The surface that the binder covers on the bacterial thiol-disulfide oxidoreductase ResA combines exposed loops with parts of helices and strands. It has an aromatic and proline-containing patch beside the active-site cysteine, an edge that can pair with a binder strand, and a markedly acidic region. The target chain shown may be only one domain of the protein. Every structure and every outcome described here is a model's computed view of the interface, not a laboratory measurement.

Target sequence: MNKLPRTNLRDLQRRLARQKGKVVVLNFWATWCQPCVEEFPALVKLYNNYRKKGVIVIAVSVDDPETADEQVQPFIKRQRATFPVLVLDEDADQFIRHFDKEWGGEIPRTYLYSKSGKRLKAWSGSRRYQEFEQEVKEALKQK

Starting binder sequence: MMLLSGLVAREGKLYIQLKDVENPDIIVYVNIEEISIEELKEYADDLMEYLRTKGPDRAGYAVARALERYIEKREAAQ

Modelled complex:
């Protein structure tokens, strides 16, 4: 049985810091969230097209960590996702308040980081591939 | 019985996601702004009671807390 890596606020912040030099698309999702599942293929396509062009996708599942491996693993295998997929293993309410005061806890929630690690944008709600692509193209132009 | 199962966003609007206890394949999305504060409190309370009787679910508690925070903000804006 493959166990997905767990994350929390401090771990995620360290992971983001190690991605300096790349544009980061950070996505919060869950298997029970229908619009999250609907947009997930666009994230897979984005990563496949841009992983060698300085873009990484990191997806953080807010599925219950006790059952997340059984729910998340089959899904990401079917999607053929190769970017990091982590499971939040911290009180999600506490995490949200410290991570982004503007976030009410709704998903899908996506954050875009520049190559220097600056948070450029955040949005809630699903996006289509072309919308994700436009965002990363713009972010790649920044230092 | 329809239980709160998540807060989801689509096309710039925020919804509560509700699942039927007896048939979890029945999922309903309701625009959160179209629901009264009293009704939202009932959904949060129902989920908390369900979790108390069926055993703890950390993701479920987080969803209930998120709705409670939304309610508090909405009450403060009145």
């Amino acid at each position: 049985m493959n166990k997905l890596p767990r994350t929390n606020l401090r771990d995620l912040q360290r992971r983001l810091a190690r991605q300096k030099g790349k544009v980061v698309v950070l996505n919060f999702w869950a298997t029970w969230c229908q619009p999250c599942v609907e947009e997930f293929p666009a994230l897979v396509k984005l990563y496949n097209n841009y992983r060698k062009k300085g873009v990484i996708v990191i997806a953080v599942s807010v599925d219950d960590p006790e059952t997340a491996d059984e729910q998340v693993q089959p899904f990401i295998k079917r999607q053929r996702a190769t970017f990091p997929v982590l499971v939040l293993d911290e009180d999600a309410d506490q995490f949200i308040r410290h991570f982004d005061k503007e976030w009410g806890g709704e998903i899908p929630r996506t954050y875009l980081y520049s190559k220097s690690g600056k948070r450029l944008k955040a949005w809630s709600g699903s996006r289509r591939y072309q919308e994700f692509e436009q965002e990363v193209k713009e972010a790649l132009k920044q230092k | 019985m329809m239980l709160l199962s998540g807060l989801v966003a689509r096309e710039g609007k925020l919804y509560i996601q509700l699942k039927d206890v007896e048939n979890p394949d029945i999922i309903v999305y309701v625009n959160i702004e179209e629901i009264s504060i009293e009704e939202l409190k009932e959904y949060a309370d129902d989920l908390m009671e369900y979790l108390r009787t069926k055993g703890p679910d950390r993701a479920g508690y987080a969803v209930a807390r998120a709705l409670e925070r939304y309610i508090e903000k909405r009450e403060a804006a009145q």

The target's patch includes Trp32, Cys33 and Pro35, its pairing edge includes Ile107, and its acidic region includes Asp64, Asp89 and Asp93. In the starting binder, strand 1 lies along Ile107, with Leu7 against the target's Glu106 and Val8 against Cys33 and Pro35. Arg10 forms a salt bridge with the target's Glu38. Strand 2 supplies Leu14 and Gln17, while helix 2 faces the acidic region. This binder is the first current lead.

Problem: Val8Trp enlarges a side chain on strand 1 of the binder, and Arg69Gln removes a positive charge from helix 2. How does the pair fare?

Solution: The design ranks far lower, so the current lead stays. Val8 had rested against the target's Cys33 and Pro35, and Arg69 had formed a salt bridge with Asp93 despite lying near the like-charged Arg97. The model finds no dependable placement for either new side chain. Tryptophan's bulk and the lost charge are both plausible causes, but the pair cannot separate them.

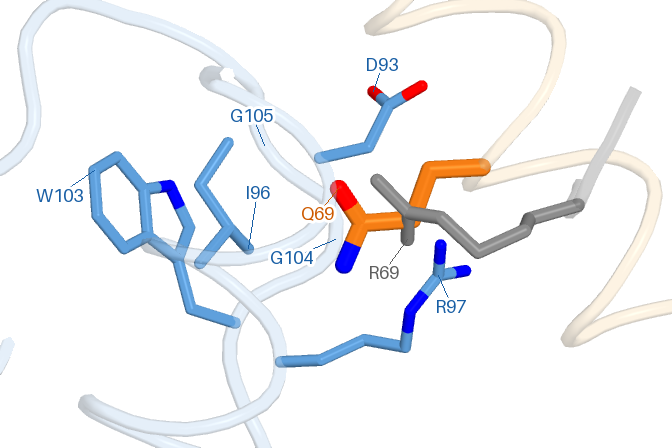
Binder replacement Arg69Gln, with the old side chain in gray, the new one in orange and target residues including Asp93 and Arg97 in blue. The close-ups each come from a single predicted structure, whose polar contacts are dashed; only those that persist from model to model count as bonds in the text.

Problem: Two neighbors at helix 2 of the binder change together: Arg58Lys keeps its charge, and Ala59Arg swaps a small side chain for a long, positive one. What follows?

Solution: Predicted binding is far stronger, and this design becomes the current lead. Lys58 loses the salt bridge that Arg58 had with the target's Asp89. Arg59, however, keeps Ala59's contact with Asp64, adds one with Ala92, and hydrogen-bonds through its side chain to the backbone of Val62, Leu88 and Glu90. Ala62 of the binder also gains contact with Asp93. Arginine's length and charge probably suit this acidic region, although the two replacements are not tested apart.

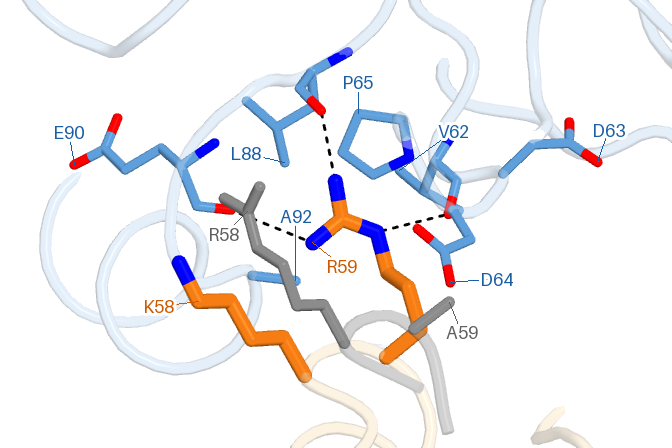
Binder replacements Ala59Arg and Arg58Lys, drawn with target residues including Val62, Asp64, Leu88 and Glu90.

Problem: Near the target's tryptophan, Ser5Ile brings a greasy side chain to strand 1 of the binder and Gln17Glu brings a negative charge to strand 2. Better or worse?

Solution: The modelled interface deteriorates, and the current lead is retained. Residue 5 has only a marginal contact with the target's Trp32 both before and after. Gln17 had hydrogen-bonded to Trp32's backbone; Glu17 instead rests against that residue. Losing the polar link may be the cost, since isoleucine gains little here.

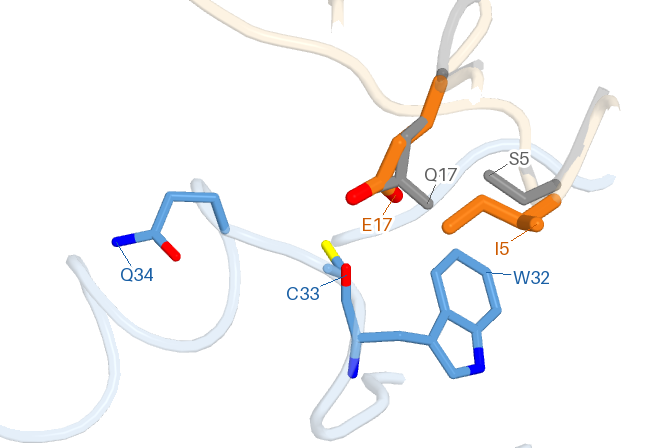
Binder replacements Gln17Glu and Ser5Ile near the target's Trp32, Cys33 and Gln34.

Problem: Four replacements arrive together in the binder: Gln17Met and Lys19Tyr on strand 2, Tyr29Asp on strand 3, and Arg59Val on helix 2. Can the interface absorb them?

Solution: This design is predicted to be strongly deleterious and is set aside. Gln17 and Arg59 had made side-chain hydrogen bonds to the target's backbone, at Trp32 and at Val62, Leu88 and Glu90 respectively. Lys19 and Tyr29 had touched the Trp32 area only lightly. None of the four new side chains is placed with confidence. Valine cannot supply arginine's reach or charge, a likely handicap, but the blame remains shared.

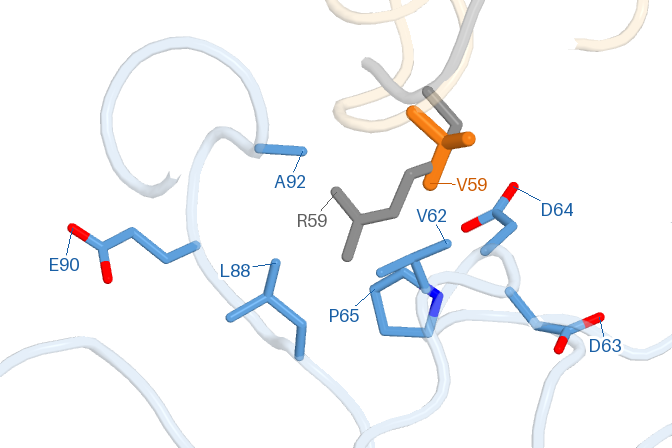
Binder replacement Arg59Val, shown with target residues including Val62, Asp64, Leu88 and Glu90.

Problem: The binder now takes Leu7Pro on strand 1, Leu14Glu on strand 2, and Arg59Phe and Ala66Leu on helix 2. What is the prediction?

Solution: Predicted affinity decreases sharply, leaving the current lead in place. Leu7 had paired through its backbone with the target's Ile107 and, like Leu14, had contacted Glu106. Arg59 had gripped the acidic region, whereas Ala66 had grazed Gly104. The new side chains have no reliable modelled positions. Proline lacks the backbone hydrogen needed for some strand pairing, and Glu14 would bring negative charge towards Glu106; either could contribute, as could the loss of Arg59.

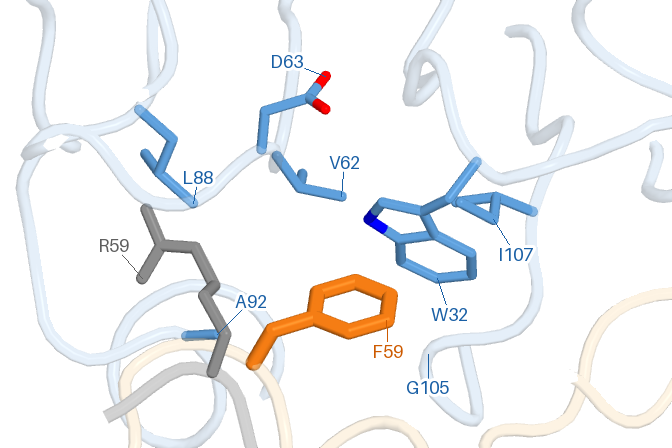
Binder replacement Arg59Phe, drawn with target residues including Val62, Asp63, Leu88 and Ala92.

Problem: Both replacements lie on strand 2 of the binder: Gln17Glu introduces a negative charge, while Lys19Arg preserves a positive one. Does the exchange help?

Solution: The design ranks far lower and does not advance. Arg19 gains a side-chain hydrogen bond to the backbone of the target's Trp32, where Lys19 had made only slight contact. Glu17 loses the equivalent bond made by Gln17 and keeps just loose contacts with Trp32, Cys33 and Gln34. The polar link has in effect moved from one residue to another, so the contacts do not explain so large a fall.

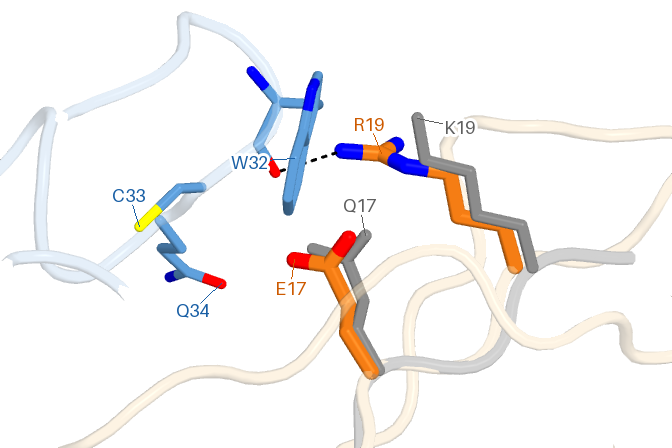
Binder replacements Gln17Glu and Lys19Arg near the target's Trp32, Cys33 and Gln34.

Problem: Ala9Glu and Arg10Tyr alter strand 1 of the binder, Asp45Ser alters helix 1, and Arg69Lys alters helix 2. How does this combination score against the current lead?

Solution: It is predicted to be far weaker, and nothing is carried forward. Glu9 keeps the backbone pairing with the target's Ile107 and the contact with Ser124, but now sits near like-charged Glu106. Tyr10 still touches Pro35 without Arg10's salt bridge to Glu38, and Lys69 loses Arg69's link to Asp93. Residue 45 has no steady target contact either way. New polar contacts from Tyr29 and Lys58 do not rescue the design; charge repulsion at position 9 is one plausible burden.

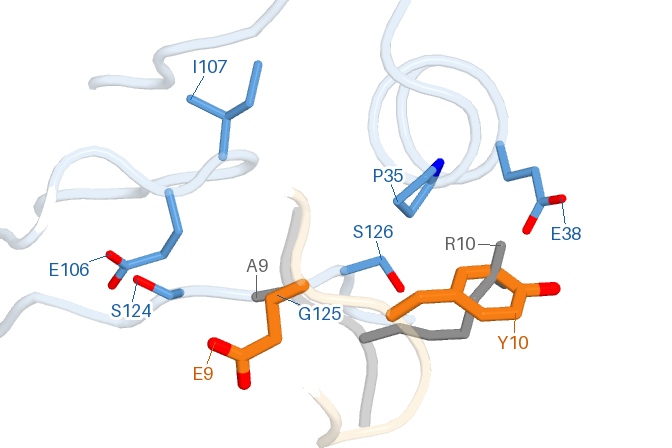
Binder replacements Ala9Glu and Arg10Tyr, with target residues including Pro35, Glu38, Glu106 and Ser124.

Problem: Arg10Gln on strand 1 of the binder removes a positive charge, and Gln17Glu on strand 2 adds a negative one. Where does the design land?

Solution: Well below the current lead, which remains unchanged. Gln10 keeps contact with the target's Pro35 but gives up the salt bridge with Glu38. Glu17 rests against Trp32 without Gln17's hydrogen bond to its backbone. Both replacements make the binder more negative near an acidic target, which may weaken predicted binding, though their separate effects are unknown.

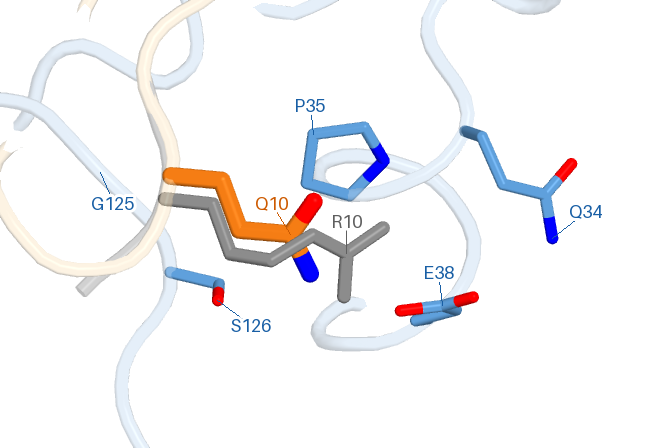
Binder replacement Arg10Gln, shown with the target's Gln34, Pro35, Glu38 and nearby residues.

Problem: Leu7His places a polar ring on strand 1 of the binder, alongside Gln17Glu on strand 2. Is the pair tolerated?

Solution: No: the modelled interface deteriorates greatly, and the current lead holds. Leu7 had touched the target's Glu106 and paired with Ile107 through its backbone, while Gln17 had bonded to Trp32's backbone. Neither new side chain settles into a trustworthy position. Histidine's greater polarity may suit Leu7's place poorly, but Gln17Glu could also be responsible.

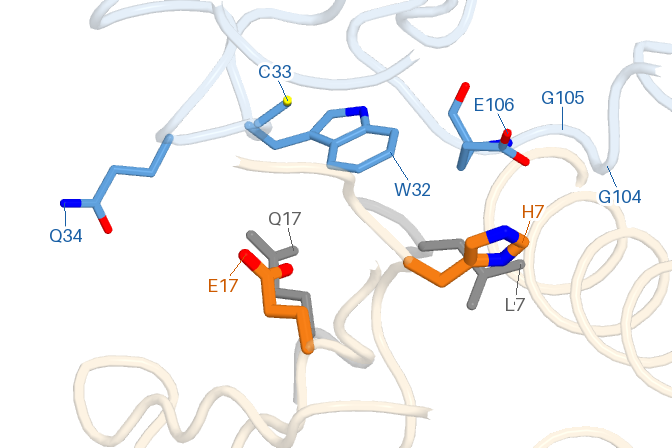
Binder replacements Leu7His and Gln17Glu, drawn with target residues including Trp32 and Glu106.

Problem: Two strand 1 replacements in the binder preserve broad character: Leu7Phe stays hydrophobic and Arg10Lys stays positive. Is that enough?

Solution: The design ranks lower, though not drastically so, and is not adopted. Phe7 retains contact with the target's Glu106 and backbone pairing with Ile107. Lys10 retains contact with Pro35 and the salt bridge with Glu38. The listed contacts therefore give no reason for the decline; phenylalanine's different size and shape may matter.

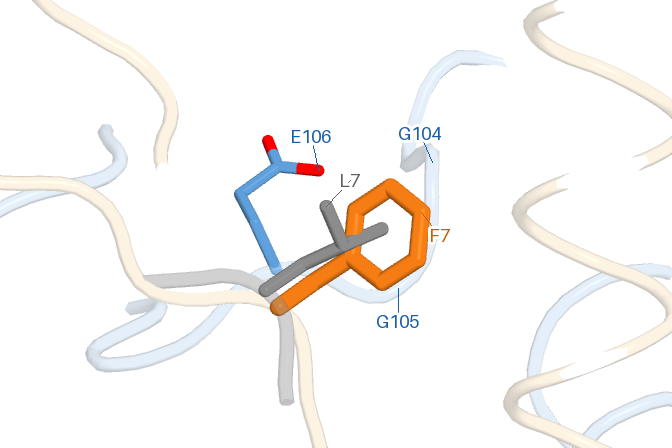
Binder replacement Leu7Phe near the target's Gly104, Gly105 and Glu106.

Problem: Leu14Phe enlarges a hydrophobic side chain on strand 2 of the binder, while Arg59Leu trades charge for grease on helix 2. What happens?

Solution: Predicted binding is much weaker, so the current lead survives. Leu14 had contacted the target's Glu106. Arg59 had reached the backbone of Val62, Leu88 and Glu90 and lain against Asp64 and Ala92. The model is unsure where either replacement goes. Leucine cannot provide arginine's charge-based contacts, a probable loss, but Phe14 may contribute too.

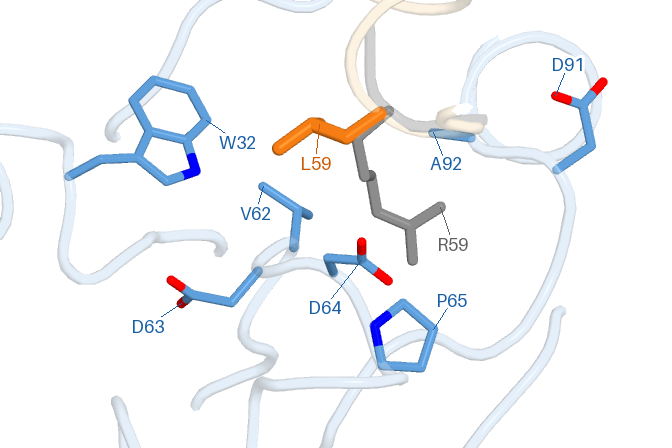
Binder replacement Arg59Leu, with target residues including Val62, Asp63, Asp64 and Ala92.

Problem: On strand 1 of the binder, Leu7Tyr adds an aromatic ring with a hydroxyl group and Arg10Gln removes a charge. Up or down?

Solution: Down: the design ranks lower and the current lead is kept. Tyr7 preserves both the contact with the target's Glu106 and the backbone pairing with Ile107. Gln10 loses the salt bridge with Glu38 and has only faint contact there and at Gly125. Arg59 gains contact with Val62, without enough benefit to offset the decline. The weakened hold at position 10 is a possible cause, but Tyr7 is not cleared.

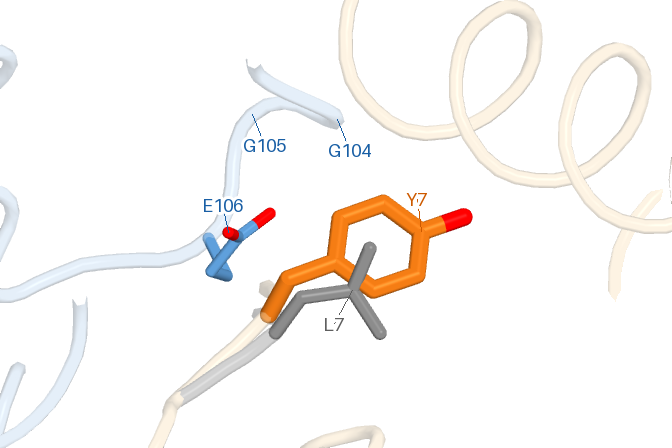
Binder replacement Leu7Tyr near the target's Gly104, Gly105 and Glu106.

Problem: Arg10Gln returns on strand 1 of the binder, now with Val28Lys on strand 3. Does the new partner come with a different result?

Solution: It does: the modelled interface improves, and this design takes over as the current lead. Gln10 keeps contact with the target's Pro35 while losing Arg10's salt bridge to Glu38. Residue 28 has no steady target contact before or after. Elsewhere, Lys58 gains a salt bridge with Asp89 and Arg59 touches Val62. These gains may help, but the contacts do not show how either replacement produces them.

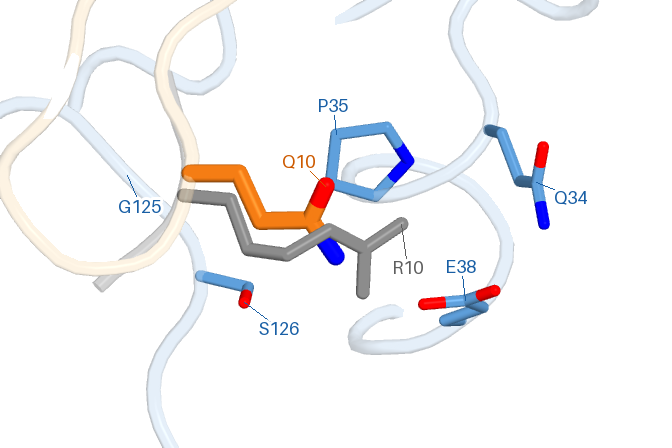
Binder replacement Arg10Gln, drawn with target residues including Gln34, Pro35 and Glu38.

Problem: The binder shortens two side chains: Leu7Ala on strand 1 and Gln17Asn on strand 2. Can smaller versions do the same work?

Solution: They are predicted to do it far less well, and the current lead is unchanged. Ala7 still contacts the target's Glu106 and pairs with Ile107, but offers less hydrophobic surface. Asn17 loses Gln17's bond to Trp32's backbone and merely grazes that residue. Arg65 gains a salt bridge with Asp91, while Arg69 loses contact with Arg97. Reduced reach at both replaced positions is a reasonable, unseparated explanation.

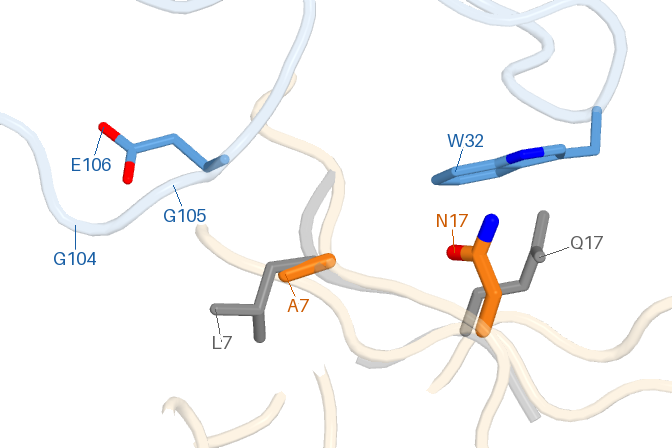
Binder replacements Leu7Ala and Gln17Asn, with target residues including Trp32 and Glu106.

Problem: Gly6Ala makes a tiny addition to strand 1 of the binder, and Gln17Glu changes charge on strand 2. How does the model respond?

Solution: Predicted affinity falls steeply, and the design is dropped. Gly6 had only brushed the target's Trp32, whereas Gln17 had hydrogen-bonded to its backbone. The placement of both new residues is uncertain. Even a methyl group can matter where space is tight, but neither replacement can be singled out.

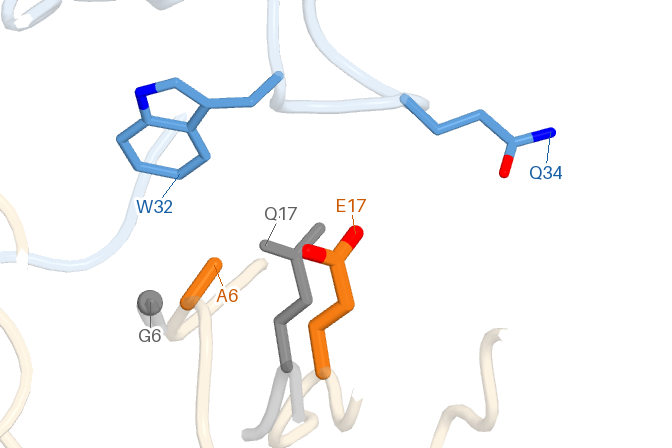
Binder replacements Gly6Ala and Gln17Glu near the target's Trp32 and Gln34.

Problem: The binder receives Leu7Thr on strand 1 together with Arg59Asn, Arg65Tyr and Arg69Lys on helix 2. What becomes of the interface?

Solution: The design ranks far lower, and the current lead is retained. The old residues had spanned the site: Leu7 at the target's Glu106 and Ile107, Arg59 around Val62, Asp64 and Ala92 and on nearby backbone, Arg65 at Asp93, and Arg69 in a salt bridge with Asp93. No replacement is confidently positioned. Asparagine is shorter than arginine and uncharged, which may hurt at position 59, but four changes obscure individual effects.

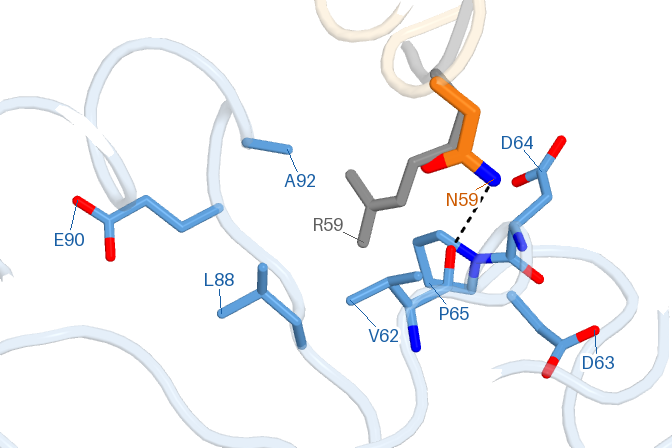
Binder replacement Arg59Asn, shown with target residues including Val62, Asp64, Leu88 and Glu90.

Problem: Ser5Ile on strand 1 and Gln17Glu on strand 2 of the binder reappear together, joined by Asn31Leu on strand 3 and Ile35Leu in a loop. Does the changed setting matter?

Solution: This time the design ranks higher and becomes the current lead. Ile5 now rests against the target's Trp32, which Ser5 had barely met, and Glu17 does so too, although Gln17's backbone bond is lost. Residues 31 and 35 have no steady target contact, and Arg59 gives up its contact with Val62. Hydrophobic contact between Ile5 and Trp32 may help. The earlier decline with the same first pair shows that the surrounding sequence matters.

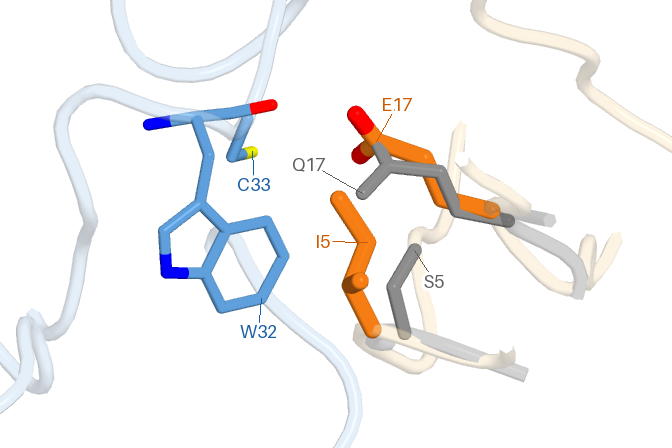
Binder replacements Gln17Glu and Ser5Ile near the target's Trp32 and Cys33.

Problem: Glu17Leu makes strand 2 of the binder greasier, and Arg65Ala trims a charged side chain on helix 2. Is this a further step up?

Solution: The modelled interface deteriorates, so the current lead stands. Leu17 still lies against the target's Trp32 and Ala65 still touches Asp93, but Ile5 loses its contact with Trp32. Alanine also lacks arginine's positive charge beside acidic Asp93. Either change could weaken the prediction.

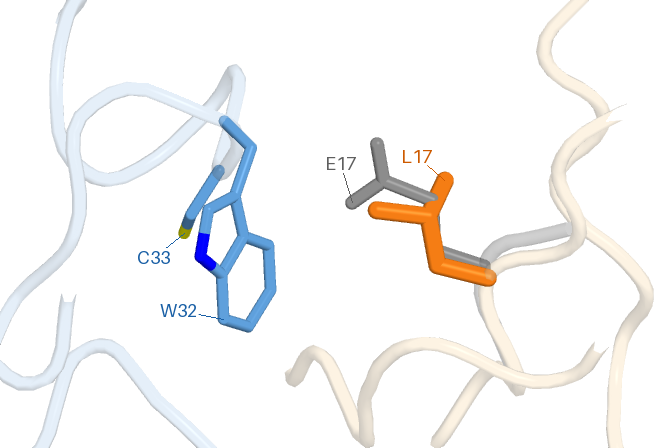
Binder replacement Glu17Leu near the target's Trp32 and Cys33.

Problem: Ala9Phe puts a large ring on strand 1 of the binder, and Arg69His replaces a long side chain on helix 2. What is the verdict?

Solution: The pair is predicted to be highly deleterious, and neither replacement is kept. Ala9 had fitted against the target's Glu106 and Ser124 while pairing with Ile107; Arg69 had bridged to Asp93 and touched Arg97. Both new side chains lack a dependable pose. Phenylalanine may be too bulky for alanine's place, but the loss of Arg69 is an equally open explanation.

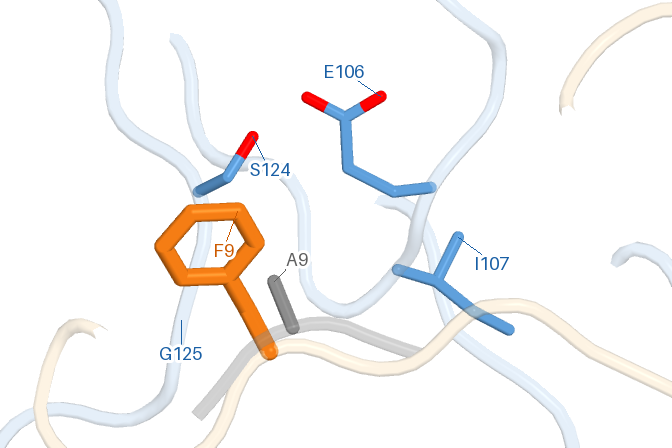
Binder replacement Ala9Phe, with the target's Glu106, Ile107, Ser124 and Gly125.

The best design overall is therefore the one that introduced Ser5Ile, Gln17Glu, Asn31Leu and Ile35Leu while retaining Arg10Gln, Val28Lys, Arg58Lys and Ala59Arg. It ranks far higher than the starting binder, and its interface is modelled with confidence.

Final binder sequence: MMLLIGLVAQEGKLYIELKDVENPDIIKYVLIEELSIEELKEYADDLMEYLRTKGPDKRGYAVARALERYIEKREAAQ

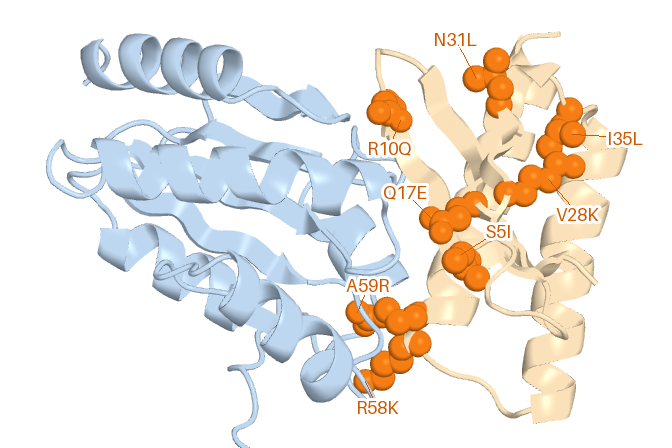
The whole final complex, with the target in pale blue, the binder in pale orange and side chains that differ from the start as orange spheres.

For this target, the predictions favor a binder whose strand 1 pairs with Ile107 and presents compact side chains. Leucine at position 7 and alanine at position 9 remain the best-supported choices; every tested substitute appears in a losing design, always with other changes. Val8 suits the Cys33 and Pro35 patch in the model, and Leu14 is favored beside Glu106, though their alternatives are likewise not isolated.

On helix 2, the predictions favor a long, positive arginine at position 59, reaching the acidic region and its exposed backbone. Smaller or uncharged substitutes are best avoided there. Arg69 is favored for its salt bridge with Asp93, and Arg65 is a sensible choice nearby, with less certainty. Around Trp32, hydrophobic Ile5 can accompany Glu17, but that pairing depends on context. Gln10 can also replace Arg10 in a suitable background, so a lost salt bridge is not always decisive. The cautions are to avoid bulk at positions 8 and 9, negative charge near Glu106, and the assumption that a replacement will behave the same way in every design.